Target sequence (a WYL domain-containing protein from Streptomyces): MRITARQDRTRTLTDLCRAQDRRRPVTISYIKVGGEEAVRTIEVHDIATTALGDLIVTAMDRASRELRTFRLDRIVAYSVHRGRYTLHPPHHLDSARVVITSVAQLIAREVAREDPTYRHDVFAELAA

Starting design (a 64-residue minibinder): DIYDEVFKLYQMIANAPSLEALREANAIVKPKMDEYLRRGEISRQDYGFYRNLHRRRYRKLKAQ

Predicted complex (target, then binder):
């Protein structure tokens, strides 16, 4: 189990990217709008930035069997499981977005975000 | 799938509406999680997540 407030945001991002790459489910403690905590077991399919610079995790929620989005900054704790994915995402998800699947892509994105001449939206379109 | 069962146990803790309800829920959840850990069906990280979840719920309910 990892507590996100006790680590760099890059560690959380790296752990979720690796969970996605290895197809391992993650259970998260998540703070919803309004401050309520929820526990979700998710199967990560994408991690990307928005045009506003927020990091968004797109994942299948195992309980609802629906694709949902989660803000990275609202995940307060997580545990990566030894299990495997059991849900298939909607087909359009596989064709519509950039997937970060390596530490090199993560590092390149973080470097680009620190460059004032770099367009953040361009990195959201990086191919997997 | 053991994680479908574990998820249900997490929900019992996360949704407990009072300190009394949390104590009653944990009386069910703790023996099961202890056994799953002993049998190797869950990891130490999974068990730590449960313990942290219980602690967080307790603190939230106590502050009300």
């Amino acid at each position: 189990m990892r507590i996100t407030a006790r680590q760099d945001r890059t560690r959380t991002l790296t752990d979720l990217c690796r969970a996605q790459d290895r197809r391992r489910p993650v259970t998260i403690s998540y703070i919803k709008v309004g401050g309520e905590e929820a526990v979700r077991t998710i199967e990560v399919h994408d991690i990307a930035t928005t045009a506003l610079g927020d990091l968004i995790v797109t994942a299948m929620d195992r309980a609802s069997r629906e694709l949902r989005t989660f803000r990275l900054d609202r995940i307060v704790a997580y545990s990566v499981h030894r299990g495997r994915y059991t849900l298939h995402p909607p087909h359009h998800l596989d064709s519509a977005r950039v997937v970060i699947t390596s530490v090199a892509q993560l590092i390149a994105r973080e470097v680009a975000r620190e460059d004032p001449t770099y367009r953040h939206d361009v990195f959201a379109e990086l191919a997997a | 799938d053991i994680y479908d069962e574990v998820f249900k146990l997490y929900q019992m803790i996360a949704n407990a509406p009072s300190l009394e309800a949390l104590r009653e829920a944990n009386a069910i959840v703790k023996p099961k999680m202890d056994e799953y850990l002993r049998r190797g069906e869950i990891s130490r990280q999974d068990y730590g997540f449960y313990r942290n979840l219980h602690r967080r719920r307790y603190r939230k309910l106590k502050a009300q």

The site comprised the target strands carrying Thr27 to Ser29, Glu37 to Thr41 and Val76 to Val80, bordered by loop residues including Met1, Arg62, His81 and Arg82. The binder faced it with helices 1 and 3. All structures and outcomes described here were inferred by computation, not observed in experiments.

## Design 1: Q45D

Q45D made predicted binding weaker than in the starting design. In binder helix 3, Gln45 had rested against target Met1. Aspartate kept that contact and added backbone-mediated hydrogen bonds with target Met1 and Ser79. Elsewhere, however, binder Phe7 lost contact with target Val39, and the backbone of binder Gly40 lost its hydrogen bond to target Arg82. Those losses may have outweighed the gains, and the mutation was set aside.

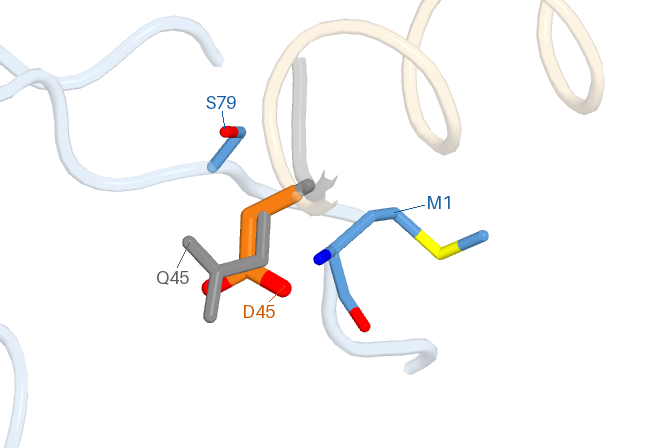
Q45D beside target Met1 and Ser79, with the old side chain in gray, the new one in orange and target residues in blue. Each close-up shows one of several predicted models, with close polar atoms joined by dashes; only those that persist from model to model count as bonds in the text.

## Design 2: F49V

F49V was far inferior to the start by the score. From helix 3, binder Phe49 had covered target Met1, Thr27 to Ser29, Val39 and Ala77 to Ser79. The variant could not be placed reliably on the target, probably because valine is too short to span the surface that the ring covered.

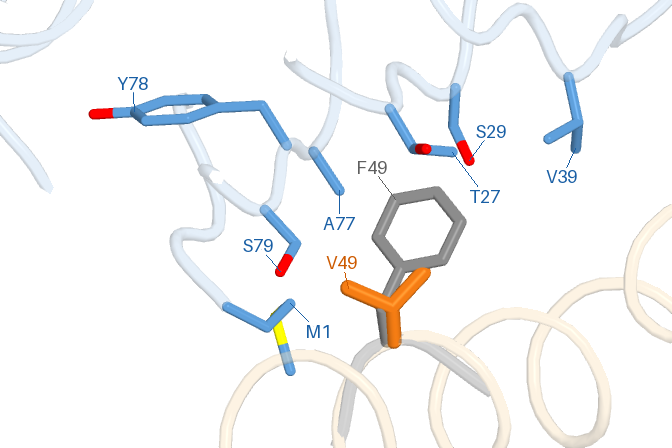
F49V laid onto the earlier pose, near target Met1, Thr27, Val39 and Tyr78.

## Design 3: Y3L+D46L+F49M

With Y3L+D46L+F49M, predicted binding was much weaker. Binder Tyr3 in helix 1 had leaned on target His81, while binder Asp46 in helix 3 had hydrogen-bonded to target Ser79 and His81. A leucine side chain cannot make those bonds, and methionine lacks the flat face of Phe49. No dependable complex emerged, and the blame could not be divided among the mutations.

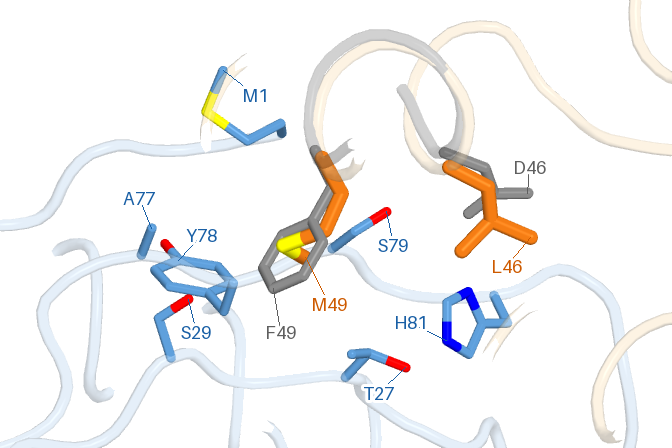
F49M and D46L overlaid on the earlier pose, with target Thr27, Tyr78, Ser79 and His81.

## Design 4: D46S

D46S alone was far inferior by the score, and its binding position was uncertain. Serine can form hydrogen bonds, but it is shorter than aspartate and uncharged. The result suggested that binder position 46 needed the reach or charge of the carboxylate to engage target Ser79 and His81.

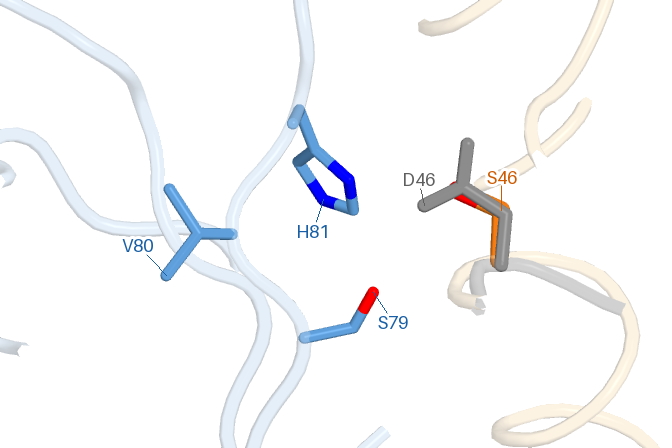
D46S laid onto the earlier pose, beside target Ser79, Val80 and His81.

## Design 5: L53F

Predicted binding became much weaker with L53F. Binder Leu53 in helix 3 had made a hydrophobic contact with target Val39. Phenylalanine is also hydrophobic, so its larger, stiffer shape was the likelier problem, although the modelled complex was too uncertain to confirm crowding. The starting design remained the running best.

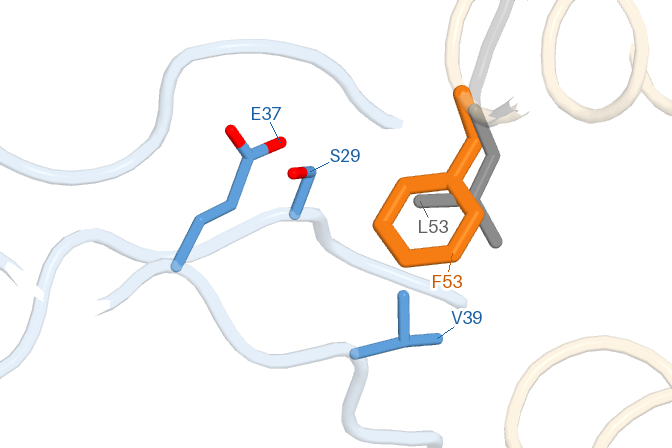
L53F with target Ser29, Glu37 and Val39.

## Design 6: Q45D+G48R+N52F

Q45D+G48R+N52F was far superior by the score and became the running best. All three mutations lay in binder helix 3. Where Asn52 had touched only target Met1, Phe52 also reached target Ile3 and Ala77, a nonpolar patch suited to an aromatic ring. Binder Asp45 hydrogen-bonded to the backbone of target Met1, which Arg48, like the glycine before it, only grazed.

Elsewhere, binder Tyr3 gained contact with target Arg82, binder Phe7 traded target Val39 and Arg40 for Pro25 and Arg62, and binder Asp1 lost its salt bridge to target Arg62. Since Q45D alone had been inferior, the new packing of Phe52 was a plausible source of the gain, but no design isolated it.

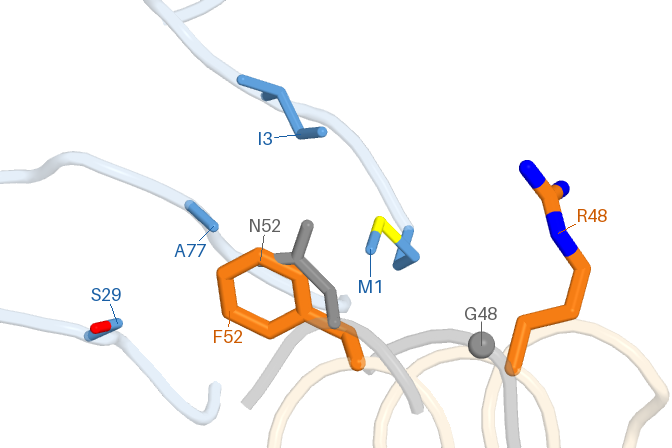
N52F and G48R with target Met1, Ile3, Ser29 and Ala77.

## Design 7: F49P

Against the new running best, F49P gave much weaker predicted binding. Binder Phe49 had lain against target Met1, Thr27 and Ala77 to Ser79. Proline removed the aromatic ring and also tends to disrupt helices, either of which could explain why no credible binding arrangement was found.

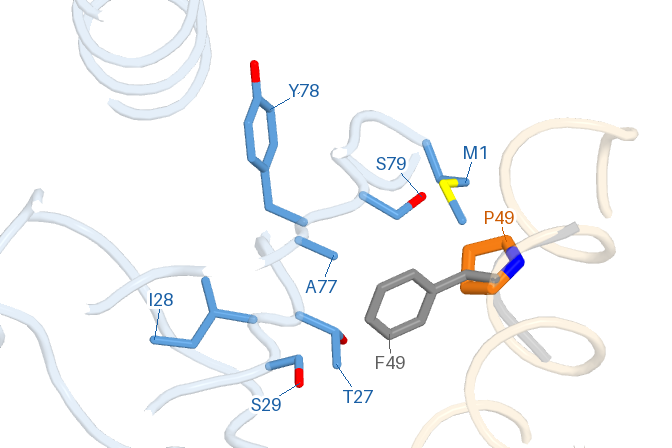
F49P overlaid on the earlier pose, near target Met1, Thr27, Ala77 and Ser79.

## Design 8: A21T

A21T left the score essentially unchanged and was not kept. Neither alanine nor threonine at this position in binder helix 2 made lasting contact with the target. Added contacts elsewhere, from binder Asp45 to target Met1 and binder Phe49 to target Ile28, brought no evident benefit.

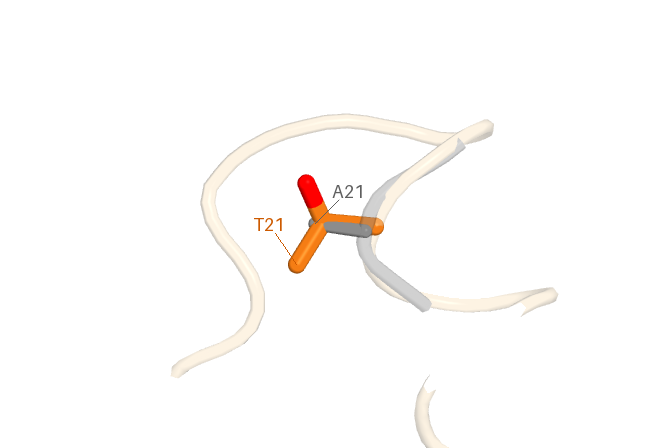
A21T, with no target residue close enough to be drawn.

## Design 9: Y10W

The Y10W design was far inferior by the score. In helix 1, binder Tyr10 had sat against target Thr27 and His81. Tryptophan is aromatic too, but it is bulkier and lacks the hydroxyl. It may have fitted that space poorly, though there was no trustworthy complex in which to check.

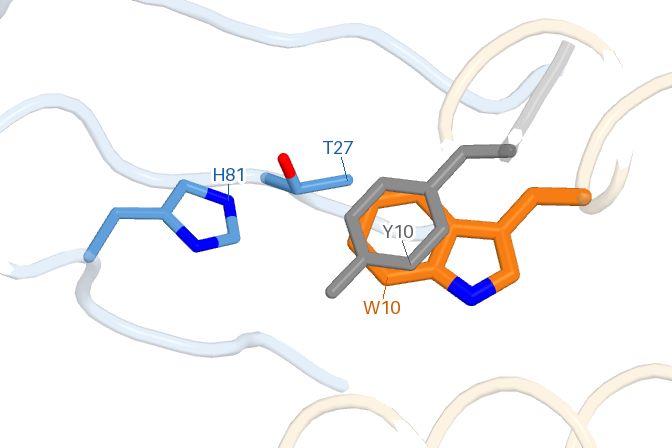
Y10W with target Thr27 and His81.

## Design 10: F7D+A14F+F49S

F7D+A14F+F49S made predicted binding much weaker and left the binder's placement unresolved. In binder helix 1, Phe7 had contacted target Pro25, Thr41, Arg62 and His81, and Ala14 had touched target Val39. The mutations replaced two packing rings with small polar groups and put a bulky ring where a methyl group had fitted. Any of these could have contributed.

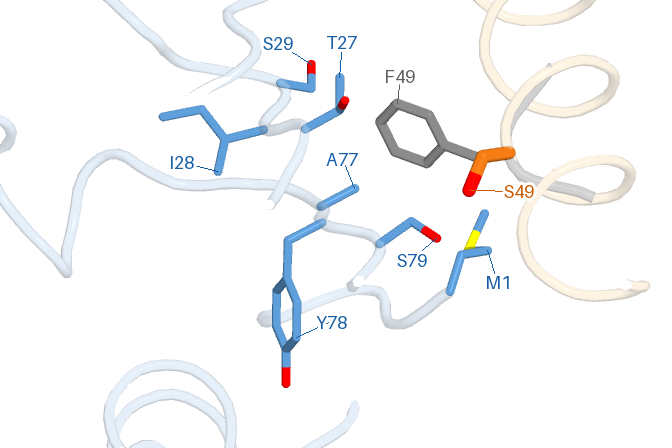
F49S laid onto the earlier pose, near target Thr27, Ser29, Ala77 and Tyr78.

## Design 11: I42T+D46E+F49D

By the score, I42T+D46E+F49D was far inferior to the running best. Binder Ile42, in the loop before helix 3, had only brushed target Arg82. Glutamate lengthened the binder side chain that hydrogen-bonded to target His81, while Asp49 put a charge where the ring had covered the strands. Burying that charge would probably be costly, but the model was unreliable and the effects were not separated.

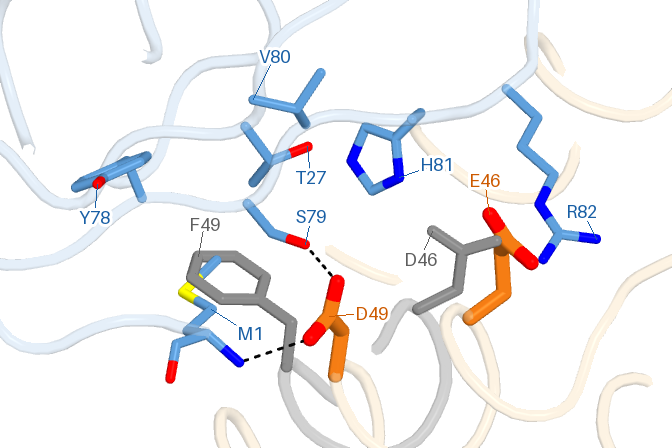
F49D and D46E with target Thr27, Tyr78, Ser79 and His81.

## Design 12: I42R+F49L+L53R

Much weaker predicted binding followed from I42R+F49L+L53R, with no well-defined complex. Leucine kept binder position 49 hydrophobic but offered less surface than the ring. Arginine replaced both binder Leu53, the nonpolar partner of target Val39, and binder Ile42, near the positively charged target Arg82. Lost packing and charge repulsion were both possible causes.

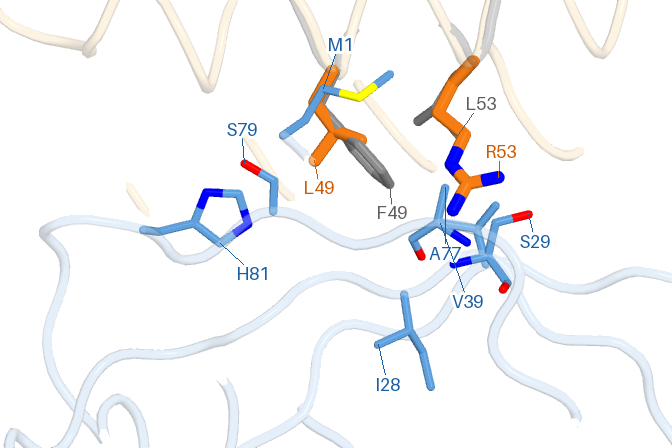
F49L and L53R overlaid on the earlier pose, with target Ile28, Ser29, Val39 and Ala77.

## Design 13: A63R

Predicted binding stayed about the same with A63R, which was not carried forward. Binder position 63 lay at the far end of helix 3 and had no persistent target contact before or after the mutation, so the added charge apparently found no partner.

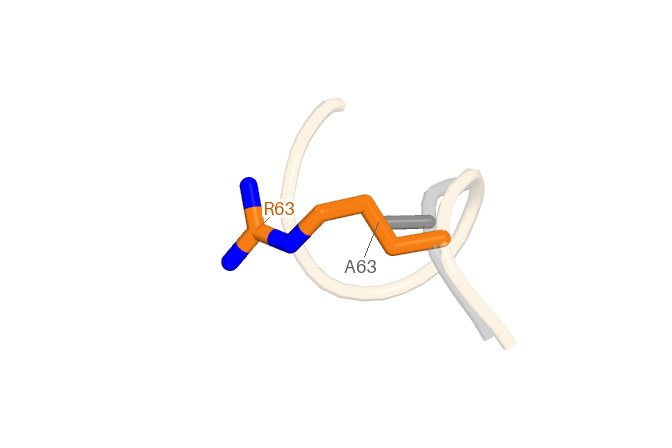
A63R on the binder, with no target residue near enough to show.

## Design 14: Y3E+F52I+R56M

Y3E+F52I+R56M proved far inferior by the score. Binder Tyr3 had lain along target His81 to Gly83, binder Phe52 had covered target Met1, Ile3 and Ala77, and binder Arg56 in helix 3 had formed a salt bridge with target Glu37. Both rings and the positive charge were removed together, so the lack of a convincing complex could not be traced to one loss.

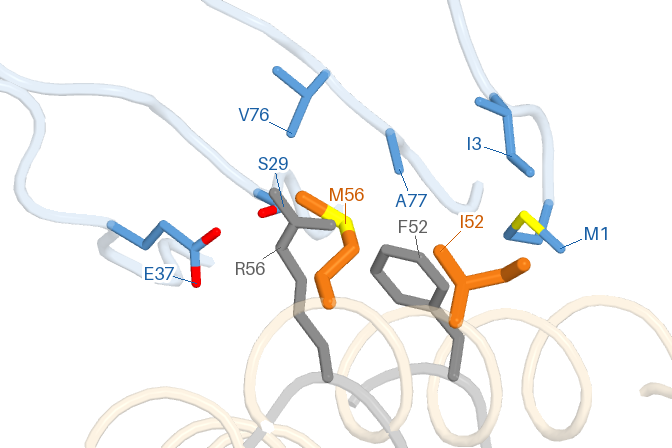
F52I and R56M with target Met1, Ile3, Glu37 and Ala77.

## Design 15: M12A

M12A gave stronger predicted binding and joined the mutations of design 6 in the running best. Neither methionine nor alanine at this position in binder helix 1 contacted the target consistently, so the contacts did not explain the gain. Alanine favors helices, and an effect on the binder's own fold was one possibility.

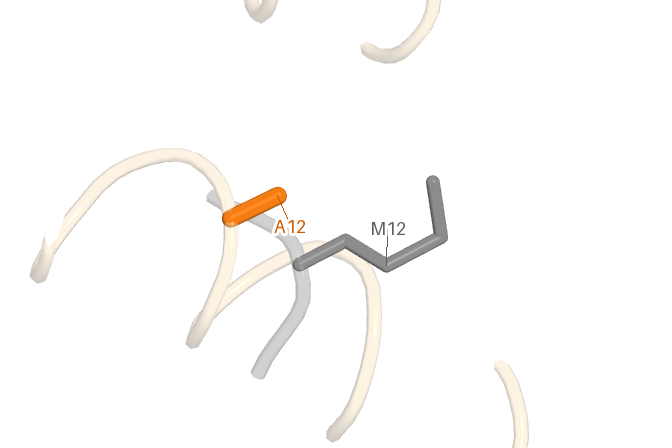
M12A, with no target residue close enough to appear.

## Design 16: F7L

F7L was superior by the score and was kept. In the model of the running best, binder Phe7 in helix 1 had contacted target Val39, Arg40 and Ala63. Leu7 retained target Val39 and Arg40 and touched Thr41 instead of Ala63. The smaller, branched side chain may have fitted more neatly along this strand while remaining hydrophobic.

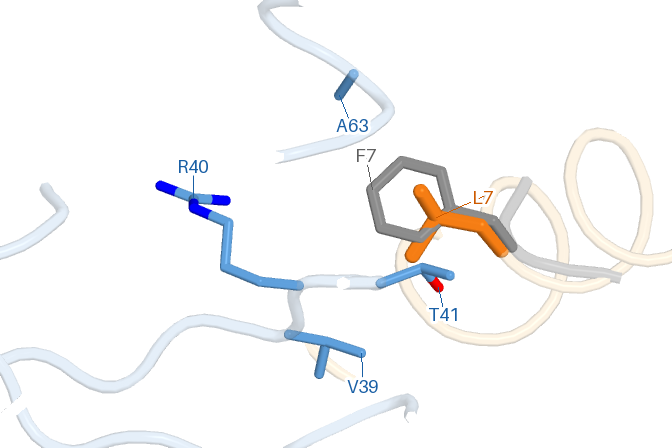
F7L with target Val39, Arg40, Thr41 and Ala63.

## The resulting binder

Design 16 was the best overall. It carried F7L+M12A+Q45D+G48R+N52F and was far superior to the start by the score.

Final sequence: DIYDEVLKLYQAIANAPSLEALREANAIVKPKMDEYLRRGEISRDDYRFYRFLHRRRYRKLKAQ

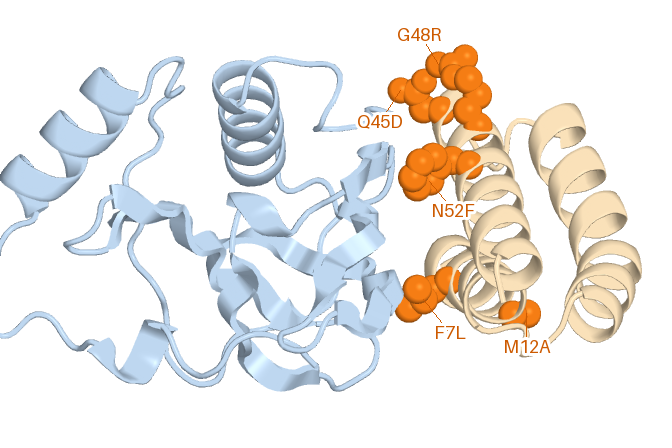
The whole final complex, with the target in pale blue, the binder in pale orange and side chains that differ from the start as orange spheres.

The predictions favored a hydrophobic center on binder helix 3: Phe49 across the target strands, Phe52 on target Met1, Ile3 and Ala77, and Leu53 on target Val39. Charged binder residues flanked it, with Asp46 hydrogen-bonding to target Ser79 and His81, Asp45 to the backbone of target Met1, and Arg56 pairing with target Glu37. Binder Asp45, Arg48 and Phe52 showed their benefit only as a group.

On binder helix 1, the predictions favored leucine at position 7 against target Val39 to Thr41, tyrosine at 10 against target Thr27 and Val39, and alanine at 12, away from the interface. Other contacts were present but never tested singly: binder Tyr3 lay along target His81 to Gly83, binder Gln11 hydrogen-bonded to the backbone of target Val39, and binder Asp1 and Asp4 paired with target Arg62.

The clearest change to avoid was replacing binder Phe49, since every design that did so had much weaker predicted binding, although only valine and proline were tried alone. The predictions also disfavored shortening binder Asp46 to serine, or enlarging binder Tyr10 to tryptophan or Leu53 to phenylalanine.